The target is a type 1 glutamine amidotransferase from Weizmannia acidilactici.

Target sequence: MNIETEIGWFPVRFTEESLHHPYFKTFQASPDVLHWHGDTFTIPDGAVVLASSEACKNQAFLYGTNIVAFQFHPEVTEKIFQNFLIHAKEDLQLTGTYIQNEETMHAKMPDLSEIRRQFTAFLNAFSLSR

Starting nanobody, numbered sequentially along the chain: QVQLVESGGGSVQAGGSLRLSCAASGSFSSLRTLAWFRQAPGKGREGVAVINLNTYYGDAVKGRFTISQDNAKNTLYLQMNSLKPEDTAMYYCAASQIIFMDPRHPFEAIFQYWGQGTQVTVSS

This is the structural model for those sequences.
């Protein structure tokens, strides 16, 4: 059983360091994002954690100058969200502190255009630096 | 900056096998997540297999397809066994500079670079 299961809309908090970083300053400090995971990743030695949530300390990291990882889903669209509901349907039977049911997820869906804009800006900055 | 070119498509009878290749040029060493997508006629593009730290497969191809890479040749592969008519599609190689740690639902939006596609046709 995974004790760090997150399903639904929860904020991530970017660190102070990330908010001044050329790649990550494109994100607002604590955006509401889609989570859909039962596991968490082990960060490599020397990686810098960039974001966390109440349920998961390691929501994003940077290793060196150019290796970036995310646990949450900044790419989400309404269509992608519907695909999660369909294809991960068995997860909708789960309950927990950080698990929203389907009704709650529909009610709490944020304006997805904001996180998509922020993520797109991140990708542009990250690609240009290469 | 990065260009991806697929090859190895073609026509095959049901039950047959094909091996797709995706040659990458440019800044290949900056790529962290590699994937194959496919698009059947009249349908949306769907993820088939993803490789980063681990491998992930769509349910329809699990056990039949194998994604792999050869870093010395800057090449991504898809070994396709036990092909079925419903595997008929244009297959695309895709890549991202970002690791997504749980890509069980690999969506187009996370991939920055795309090949032109190679056609796979499976007749009954």
């Amino acid at each position: 059983m995974n004790i760090e299961t997150e399903i639904g809309w929860f904020p991530v908090r970017f660190t102070e360091e990330s908010l001044h970083h050329p790649y990550f300053k494109t994100f607002q400090a604590s955006p509401d994002v889609l989570h859909w995971h039962g596991d968490t990743f082990t960060i490599p030695d020397g990686a810098v954690v960039l974001a966390s949530s109440e349920a998961c300390k390691n929501q994003a990291f940077l290793y060196g100058t150019n290796i970036v990882a995310f646990q949450f889903h900044p790419e989400v669209t309404e269509k992608i969200f519907q695909n999660f509901l369909i294809h991960a349907k068995e997860d909708l039977q789960l309950t927990g502190t950080y698990i929203q049911n389907e009704e709650t997820m529909h009610a709490k869906m944020p304006d997805l255009s904001e996180i998509r804009r922020q993520f797109t800006a991140f990708l542009n900055a990250f690609s240009l630096s290469r | 900056q990065v260009q991806l070119v697929e090859s190895g498509g073609g026509s095959v009878q049901a039950g047959g096998s094909l091996r797709l290749s995706c040659a990458a040029s440019g800044s290949f060493s900056s790529l962290r997540t590699l994937a194959w997508f496919r698009q059947a006629p009249g349908k949306g593009r769907e993820g088939v297999a993803v490789i980063n730290l681990n491998t992930y497969y769509g349910d329809a191809v699990k056990g039949r397809f194998t994604i792999s890479q050869d870093n010395a040749k800057n090449t991504l592969y898809l070994q396709m066994n036990s092909l079925k008519p419903e595997d008929t599609a244009m297959y695309y190689c895709a890549a991202s500079q970002i690791i997504f740690m749980d890509p069980r639902h690999p969506f187009e939006a996370i991939f920055q670079y795309w090949g032109q596609g190679t056609q796979v046709t499976v007749s009954s």

All structures and binding effects described here are computed, not measured.

Is the Q97→L + I110→F candidate predicted to hold the target more tightly than the starting design? Seemingly yes. In the binder's CDR3, Q97 touches target F126 and R130 and hydrogen-bonds to S127. Leucine gives up that bond but rests on F126 and S127, plausibly suiting the aromatic surface. Binder position 110 stays against target E75. Both substitutions carry forward, forming the incumbent, the best design so far.

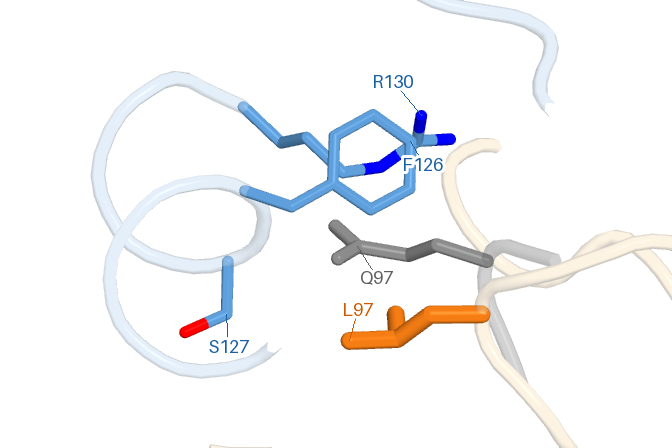
Q97→L beside target F126, S127 and R130, with the old side chain gray, the new one orange and target residues blue. Each close-up shows one of several predicted models, with close polar atoms joined by dashes; the description keeps to bonds found in a majority of the models.

Which way does predicted binding move with I98→F + I99→L? Downward, and the pose changes. Binder I98 nestles among target V68, F70, F119, F122 and F126, whereas F98 meets F61 and A69. Binder I99 pairs its backbone with target strand residues V68 and F70; L99 loses the V68 bond.

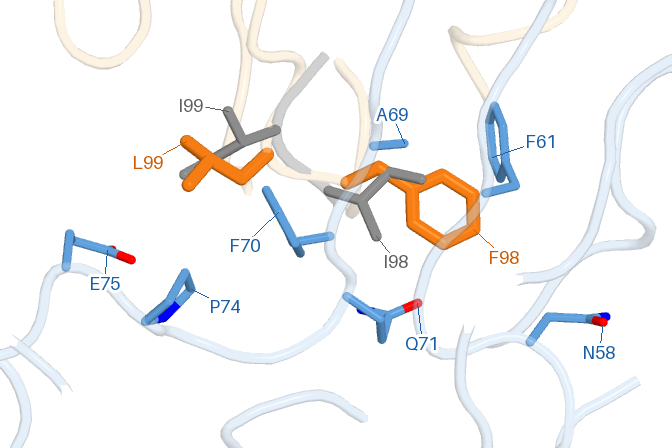
I98→F + I99→L near target F61, A69 and F70, with the old binder laid onto the new pose.

Is I98→F + M101→L expected to bind less well than the incumbent? Yes, far less well, with no reliable pose. Binder M101 ordinarily spreads over target F41, F61, A69, F70 and Q71. Branched leucine may lack its flexible reach, though either substitution could be responsible.

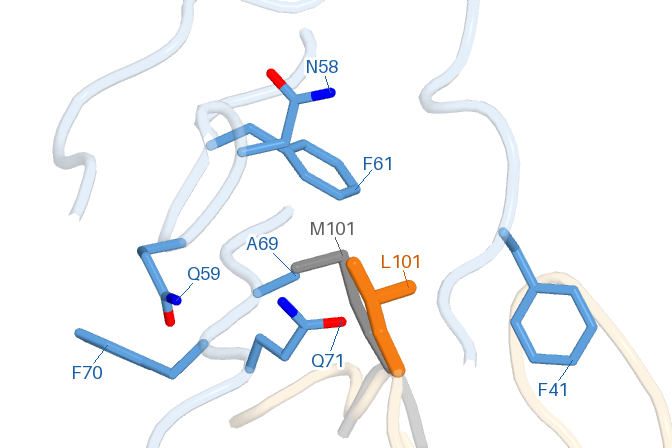
M101→L near target F41, F61, A69 and F70.

What does R32→N + I98→F do to predicted target engagement? Probably it weakens it greatly. In CDR1, binder R32 hydrogen-bonds to target N66 and touches I67, but lies near the like-charged R130. Removing that charge sounds helpful, yet this pair yields no trustworthy complex to examine.

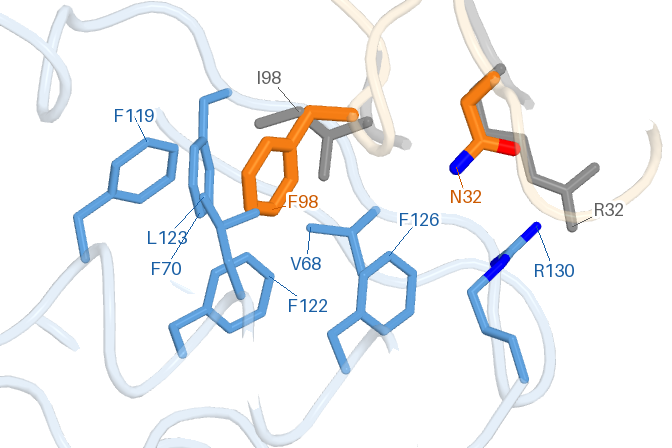
R32→N + I98→F laid onto the earlier pose, with target F70, F119, F126 and R130.

Is L31→I + I99→R a predicted stronger binder, a weaker one, or unchanged? Much weaker, without a dependable pose. Binder L31 only grazes target R130, while I99 lies on target A69. A long, charged arginine may suit that nonpolar spot poorly.

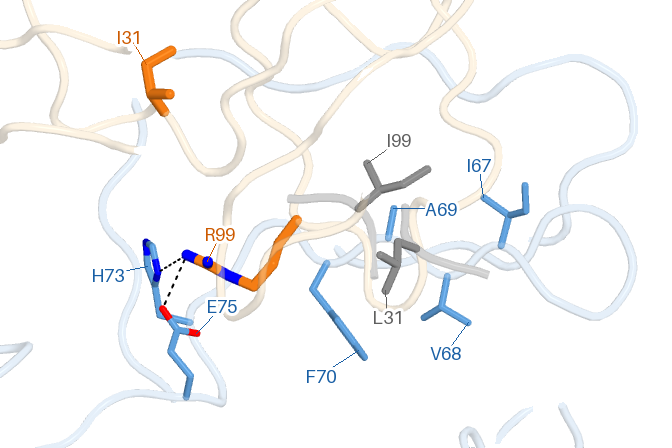
L31→I + I99→R with target V68, A69 and F70.

Does L97→D + I98→V tighten the modelled grip? Seemingly not; it loosens sharply, and the placement becomes uncertain. Aspartate would bring a charge against target F126, and valine would offer less bulk to the aromatic cluster around target F70. Both plausibly cost hydrophobic contact.

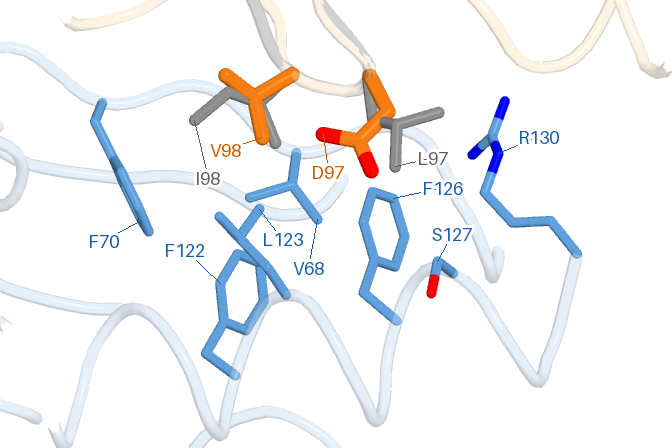
L97→D + I98→V laid onto the earlier pose, with target F70, F122 and F126.

In which direction does L31→E + R104→Y shift predicted binding? Steeply downward, leaving no convincing pose. Binder R104, in CDR3, forms a salt bridge with target D39 that neutral tyrosine cannot reproduce. That may matter, but the new charge at binder position 31 is not tested separately.

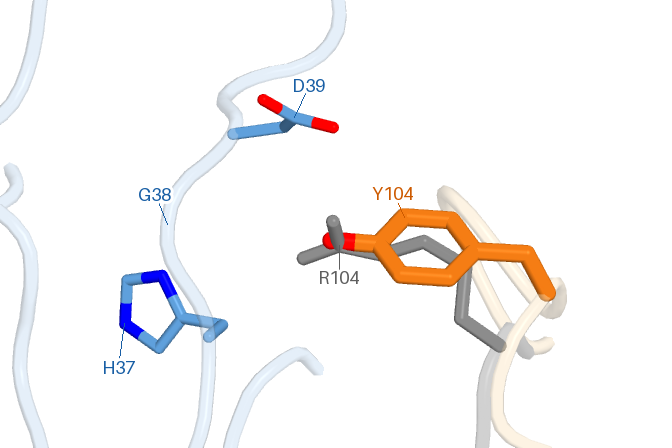
R104→Y laid onto the earlier pose, beside target H37, G38 and D39.

Is R32→N + S96→L + I98→F predicted to bind less well than the incumbent? No, it binds better. Binder N32 hydrogen-bonds to the backbone of target N66 without arginine's charge, and F98 settles against target F70 and F119. Binder F110 gains target I80 and F84.

The same candidate without S96→L fares very badly, so that substitution makes the difference here. Neither serine nor leucine at this CDR3 position touches the target consistently; leucine perhaps helps shape the loop. All three substitutions join the incumbent.

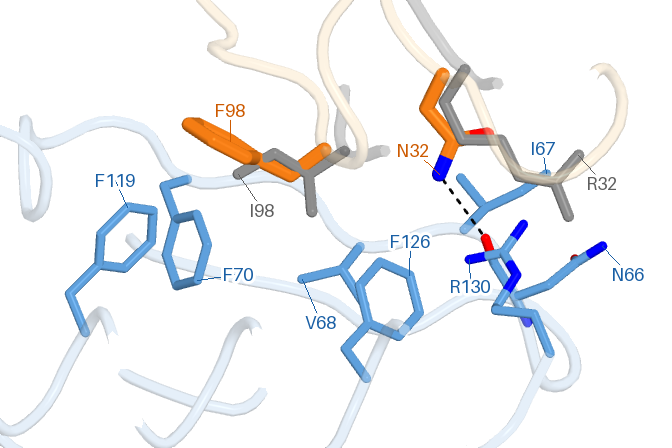
R32→N + I98→F with target N66, F70, F119 and R130.

What consequence for engagement is predicted for I99→L + H105→Y? Probably weaker engagement. Binder L99 keeps the backbone pairing and adds target I67. In CDR3, Y105, like histidine, lies against target F84 and A88 and hydrogen-bonds to D91. These contacts do not explain the decline.

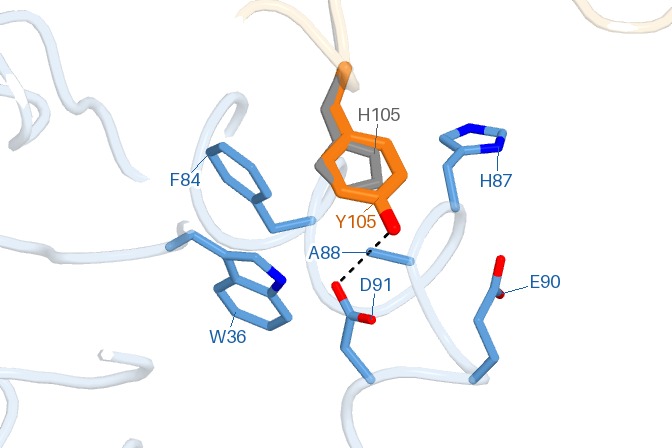
H105→Y beside target F84, A88 and D91.

Where does I99→L + M101→L + H105→Y belong: predicted stronger, weaker or unchanged? Much weaker. Binder L101 touches only target F41, abandoning methionine's spread over A60, F61, A69, F70 and Q71. Binder positions 99 and 101 both lose their backbone bonds to target F70, although Y105 adds target W36. Only M101→L separates this from the previous candidate, so it appears to deepen the loss.

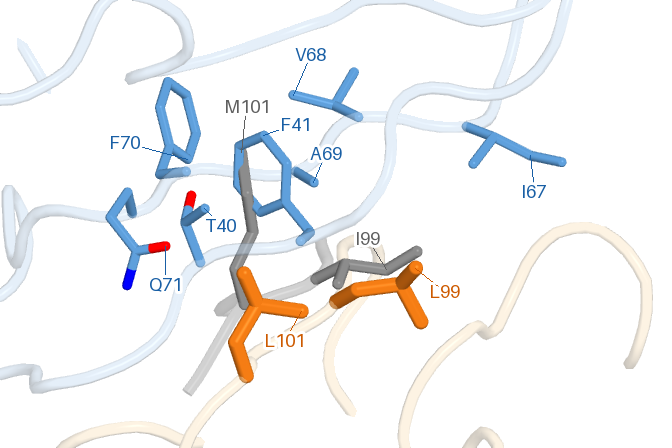
I99→L + M101→L with target F41, V68 and F70.

Is I99→L + M101→L, with binder H105 retained, expected to hold on more tightly? Seemingly not; its grip is far looser, and no credible pose emerges. Tyrosine at 105 is therefore not needed for the decline, which points to the two leucines facing the target strand.

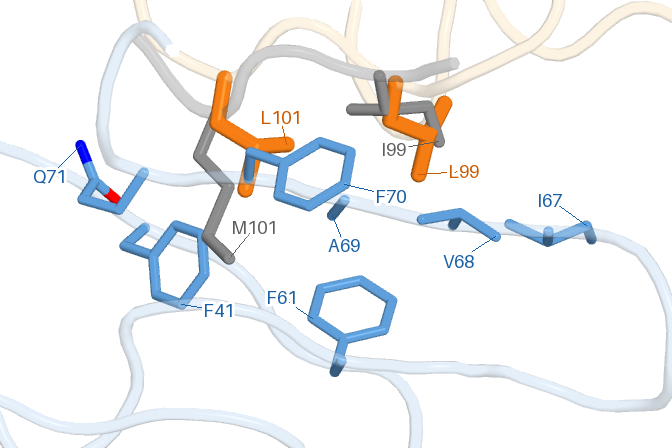
I99→L + M101→L near target F61, V68, A69 and F70.

Does modelled binding rise or fall with L97→D + D102→M? It falls a long way. Binder D97 merely brushes target F126 and R130, where leucine rests on F126. Binder D102 touches target H37 and hydrogen-bonds to the G38 backbone; methionine does neither. Neighboring M101 also leaves target F61, A69 and F70, suggesting a wider disturbance of CDR3.

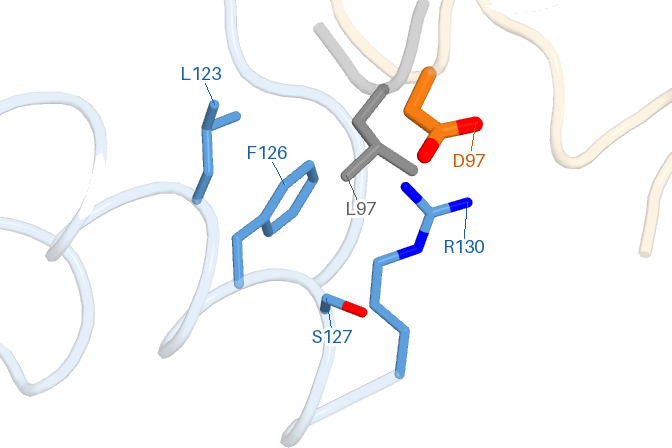
L97→D beside target F126, S127 and R130.

Is I99→F + F110→I predicted to bind less well than the incumbent? Yes, far less well, and its pose is unresolved. Binder F110 spans target H73, E75, I80 and F84, a patch isoleucine may now underfill, while a ring at binder position 99 may crowd the target strand.

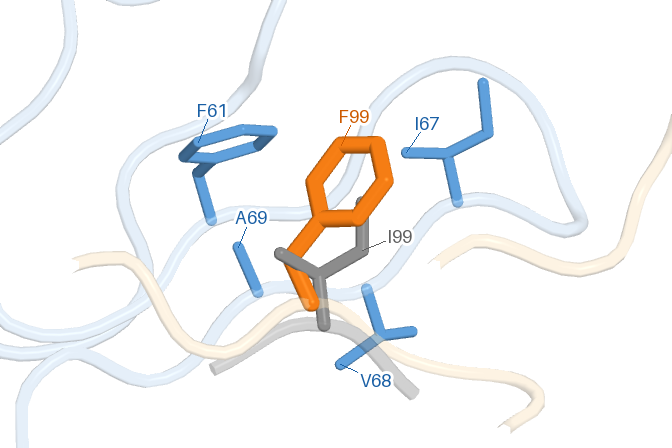
I99→F near target I67, V68 and A69.

How is L31→F + H105→Y expected to affect engagement? Probably it strengthens it. Binder Y105 keeps histidine's contacts with target F84, A88 and D91 and adds a hydrogen bond to E90, chemistry that suits a ring with a polar tip. Binder F31 skims target R130, where leucine has no lasting contact, and I99 gains target F41. Since Y105 also appears in losing candidates, credit belongs to the pair, which joins the incumbent.

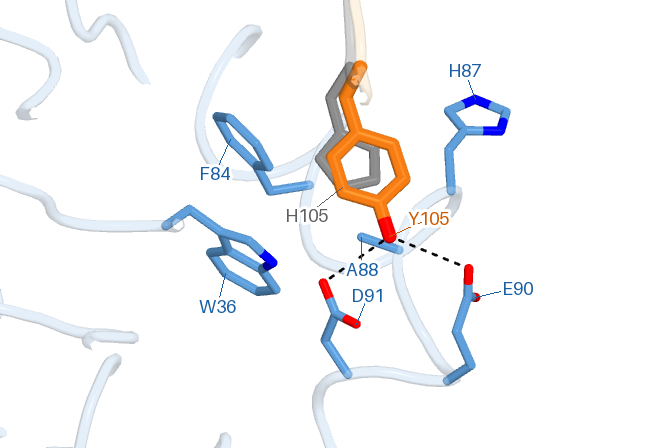
H105→Y with target F84, A88, E90 and D91.

Does Y56→R + I99→V sort as a predicted stronger binder, a weaker one, or no change? A much weaker binder. In CDR2, R56 loses tyrosine's faint contact with target F41. Binder V99 hardly reaches target F70, losing isoleucine's backbone pairing and its contacts with F41 and A69. Valine may be too short to seat this segment.

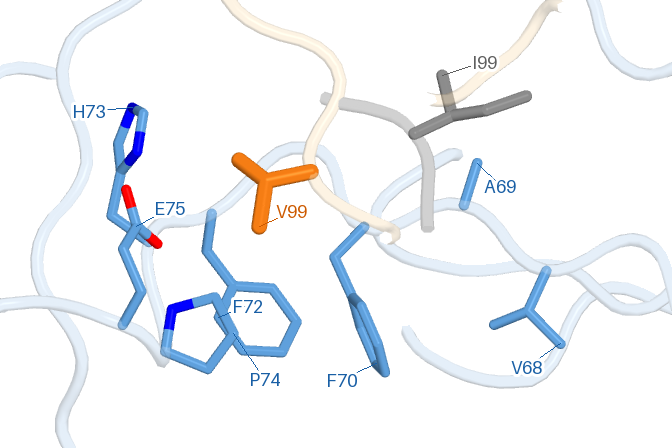
I99→V near target V68, A69 and F70.

On this newer incumbent, does I99→L + M101→L give a tighter predicted hold? Seemingly not; it loosens greatly. The backbone bonds survive, as do most contacts, though binder L99 and N54 lose target F41 and L101 loses target A60. Such modest changes do not account for so large a drop.

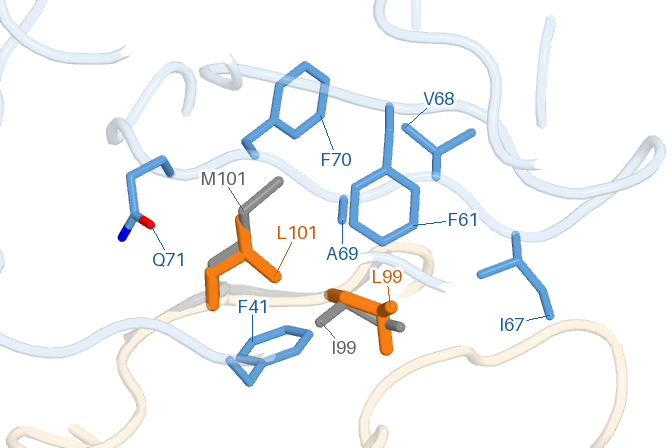
I99→L + M101→L with target F41, F61, V68 and F70.

Which direction does predicted binding take with N32→S + F100→V + F107→S? Sharply downward. Binder S32 loses the hydrogen bond to target N66. In CDR3, V100 only grazes target F70, whereas phenylalanine covers H73 and E75. Binder S107 meets target E75 and I80 instead of N83, F84 and H87. Shrinking these side chains probably sacrifices buried surface.

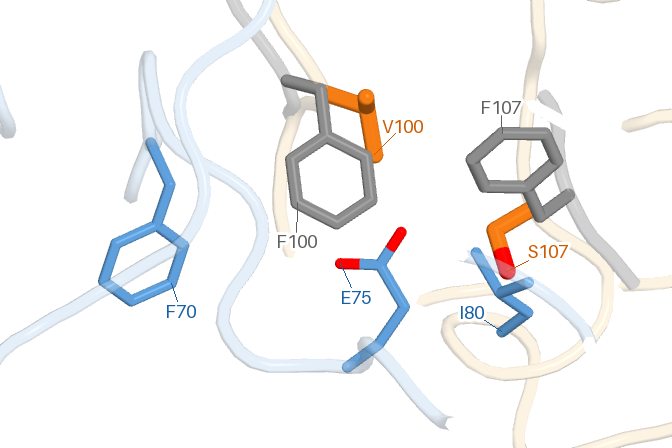
F100→V + F107→S near target F70, E75 and I80, with the old binder laid onto the new pose.

Is T33→Q + I99→L expected to bind less well than the incumbent? Yes, less well. Binder position 33, in CDR1, makes no persistent target contact with either residue. Binder L99 retains the backbone pairing and target A69 but loses F41. Isoleucine's strand-favoring shape may matter, although leucine is never tried alone.

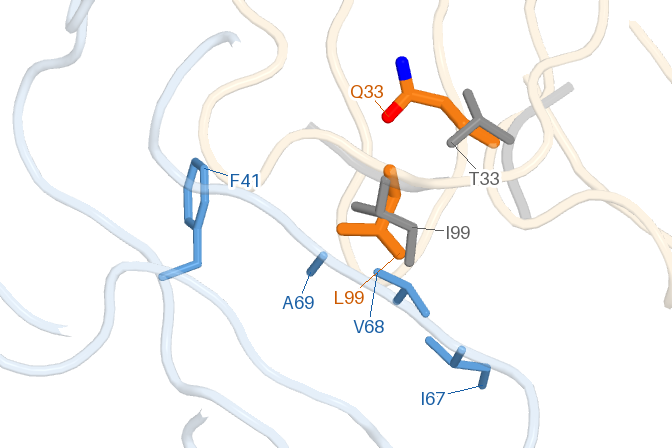
T33→Q + I99→L with target F41, V68 and A69.

The best design overall carries L31→F + R32→N + S96→L + Q97→L + I98→F + H105→Y + I110→F. It is predicted to bind far better than the starting nanobody, with a confidently modelled interface.

Final sequence: QVQLVESGGGSVQAGGSLRLSCAASGSFSSFNTLAWFRQAPGKGREGVAVINLNTYYGDAVKGRFTISQDNAKNTLYLQMNSLKPEDTAMYYCAALLFIFMDPRYPFEAFFQYWGQGTQVTVSS

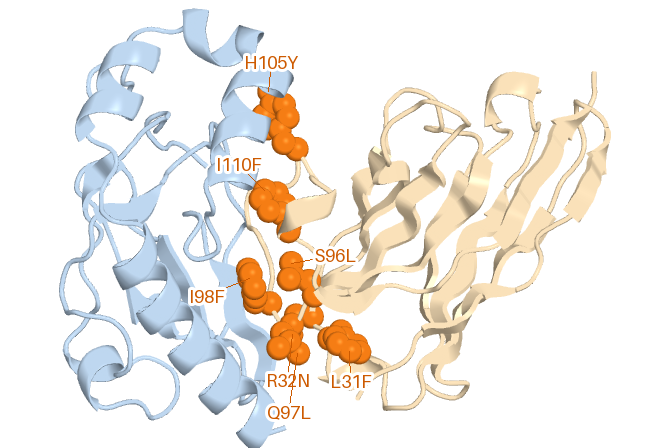
The final complex, with the target pale blue, the binder pale orange and side chains that differ from the start as orange spheres.

The predictions favor a CDR3 that pairs its backbone with target V68 and F70, using isoleucine at binder position 99 and methionine at 101. Hydrophobic side chains surround that anchor: binder L97 on target F126, and binder F98 among target F70, F119 and L123, with F98 succeeding only alongside L96 and N32. Binder phenylalanines at 100, 107 and 110 cover the target's H73 and E75 loop and the helix from I80 to H87.

Polar contacts complete the favored interface. Binder N32 and D102 hydrogen-bond to the backbones of target N66 and G38, R104 forms a salt bridge with target D91, and Y105 hydrogen-bonds to target E90 and D91. Although the substitutions come in combinations, the predictions argue against replacing binder I99, putting leucine at 101 or aspartate at 97, removing the charges at 102 and 104, or shrinking the CDR3 phenylalanines.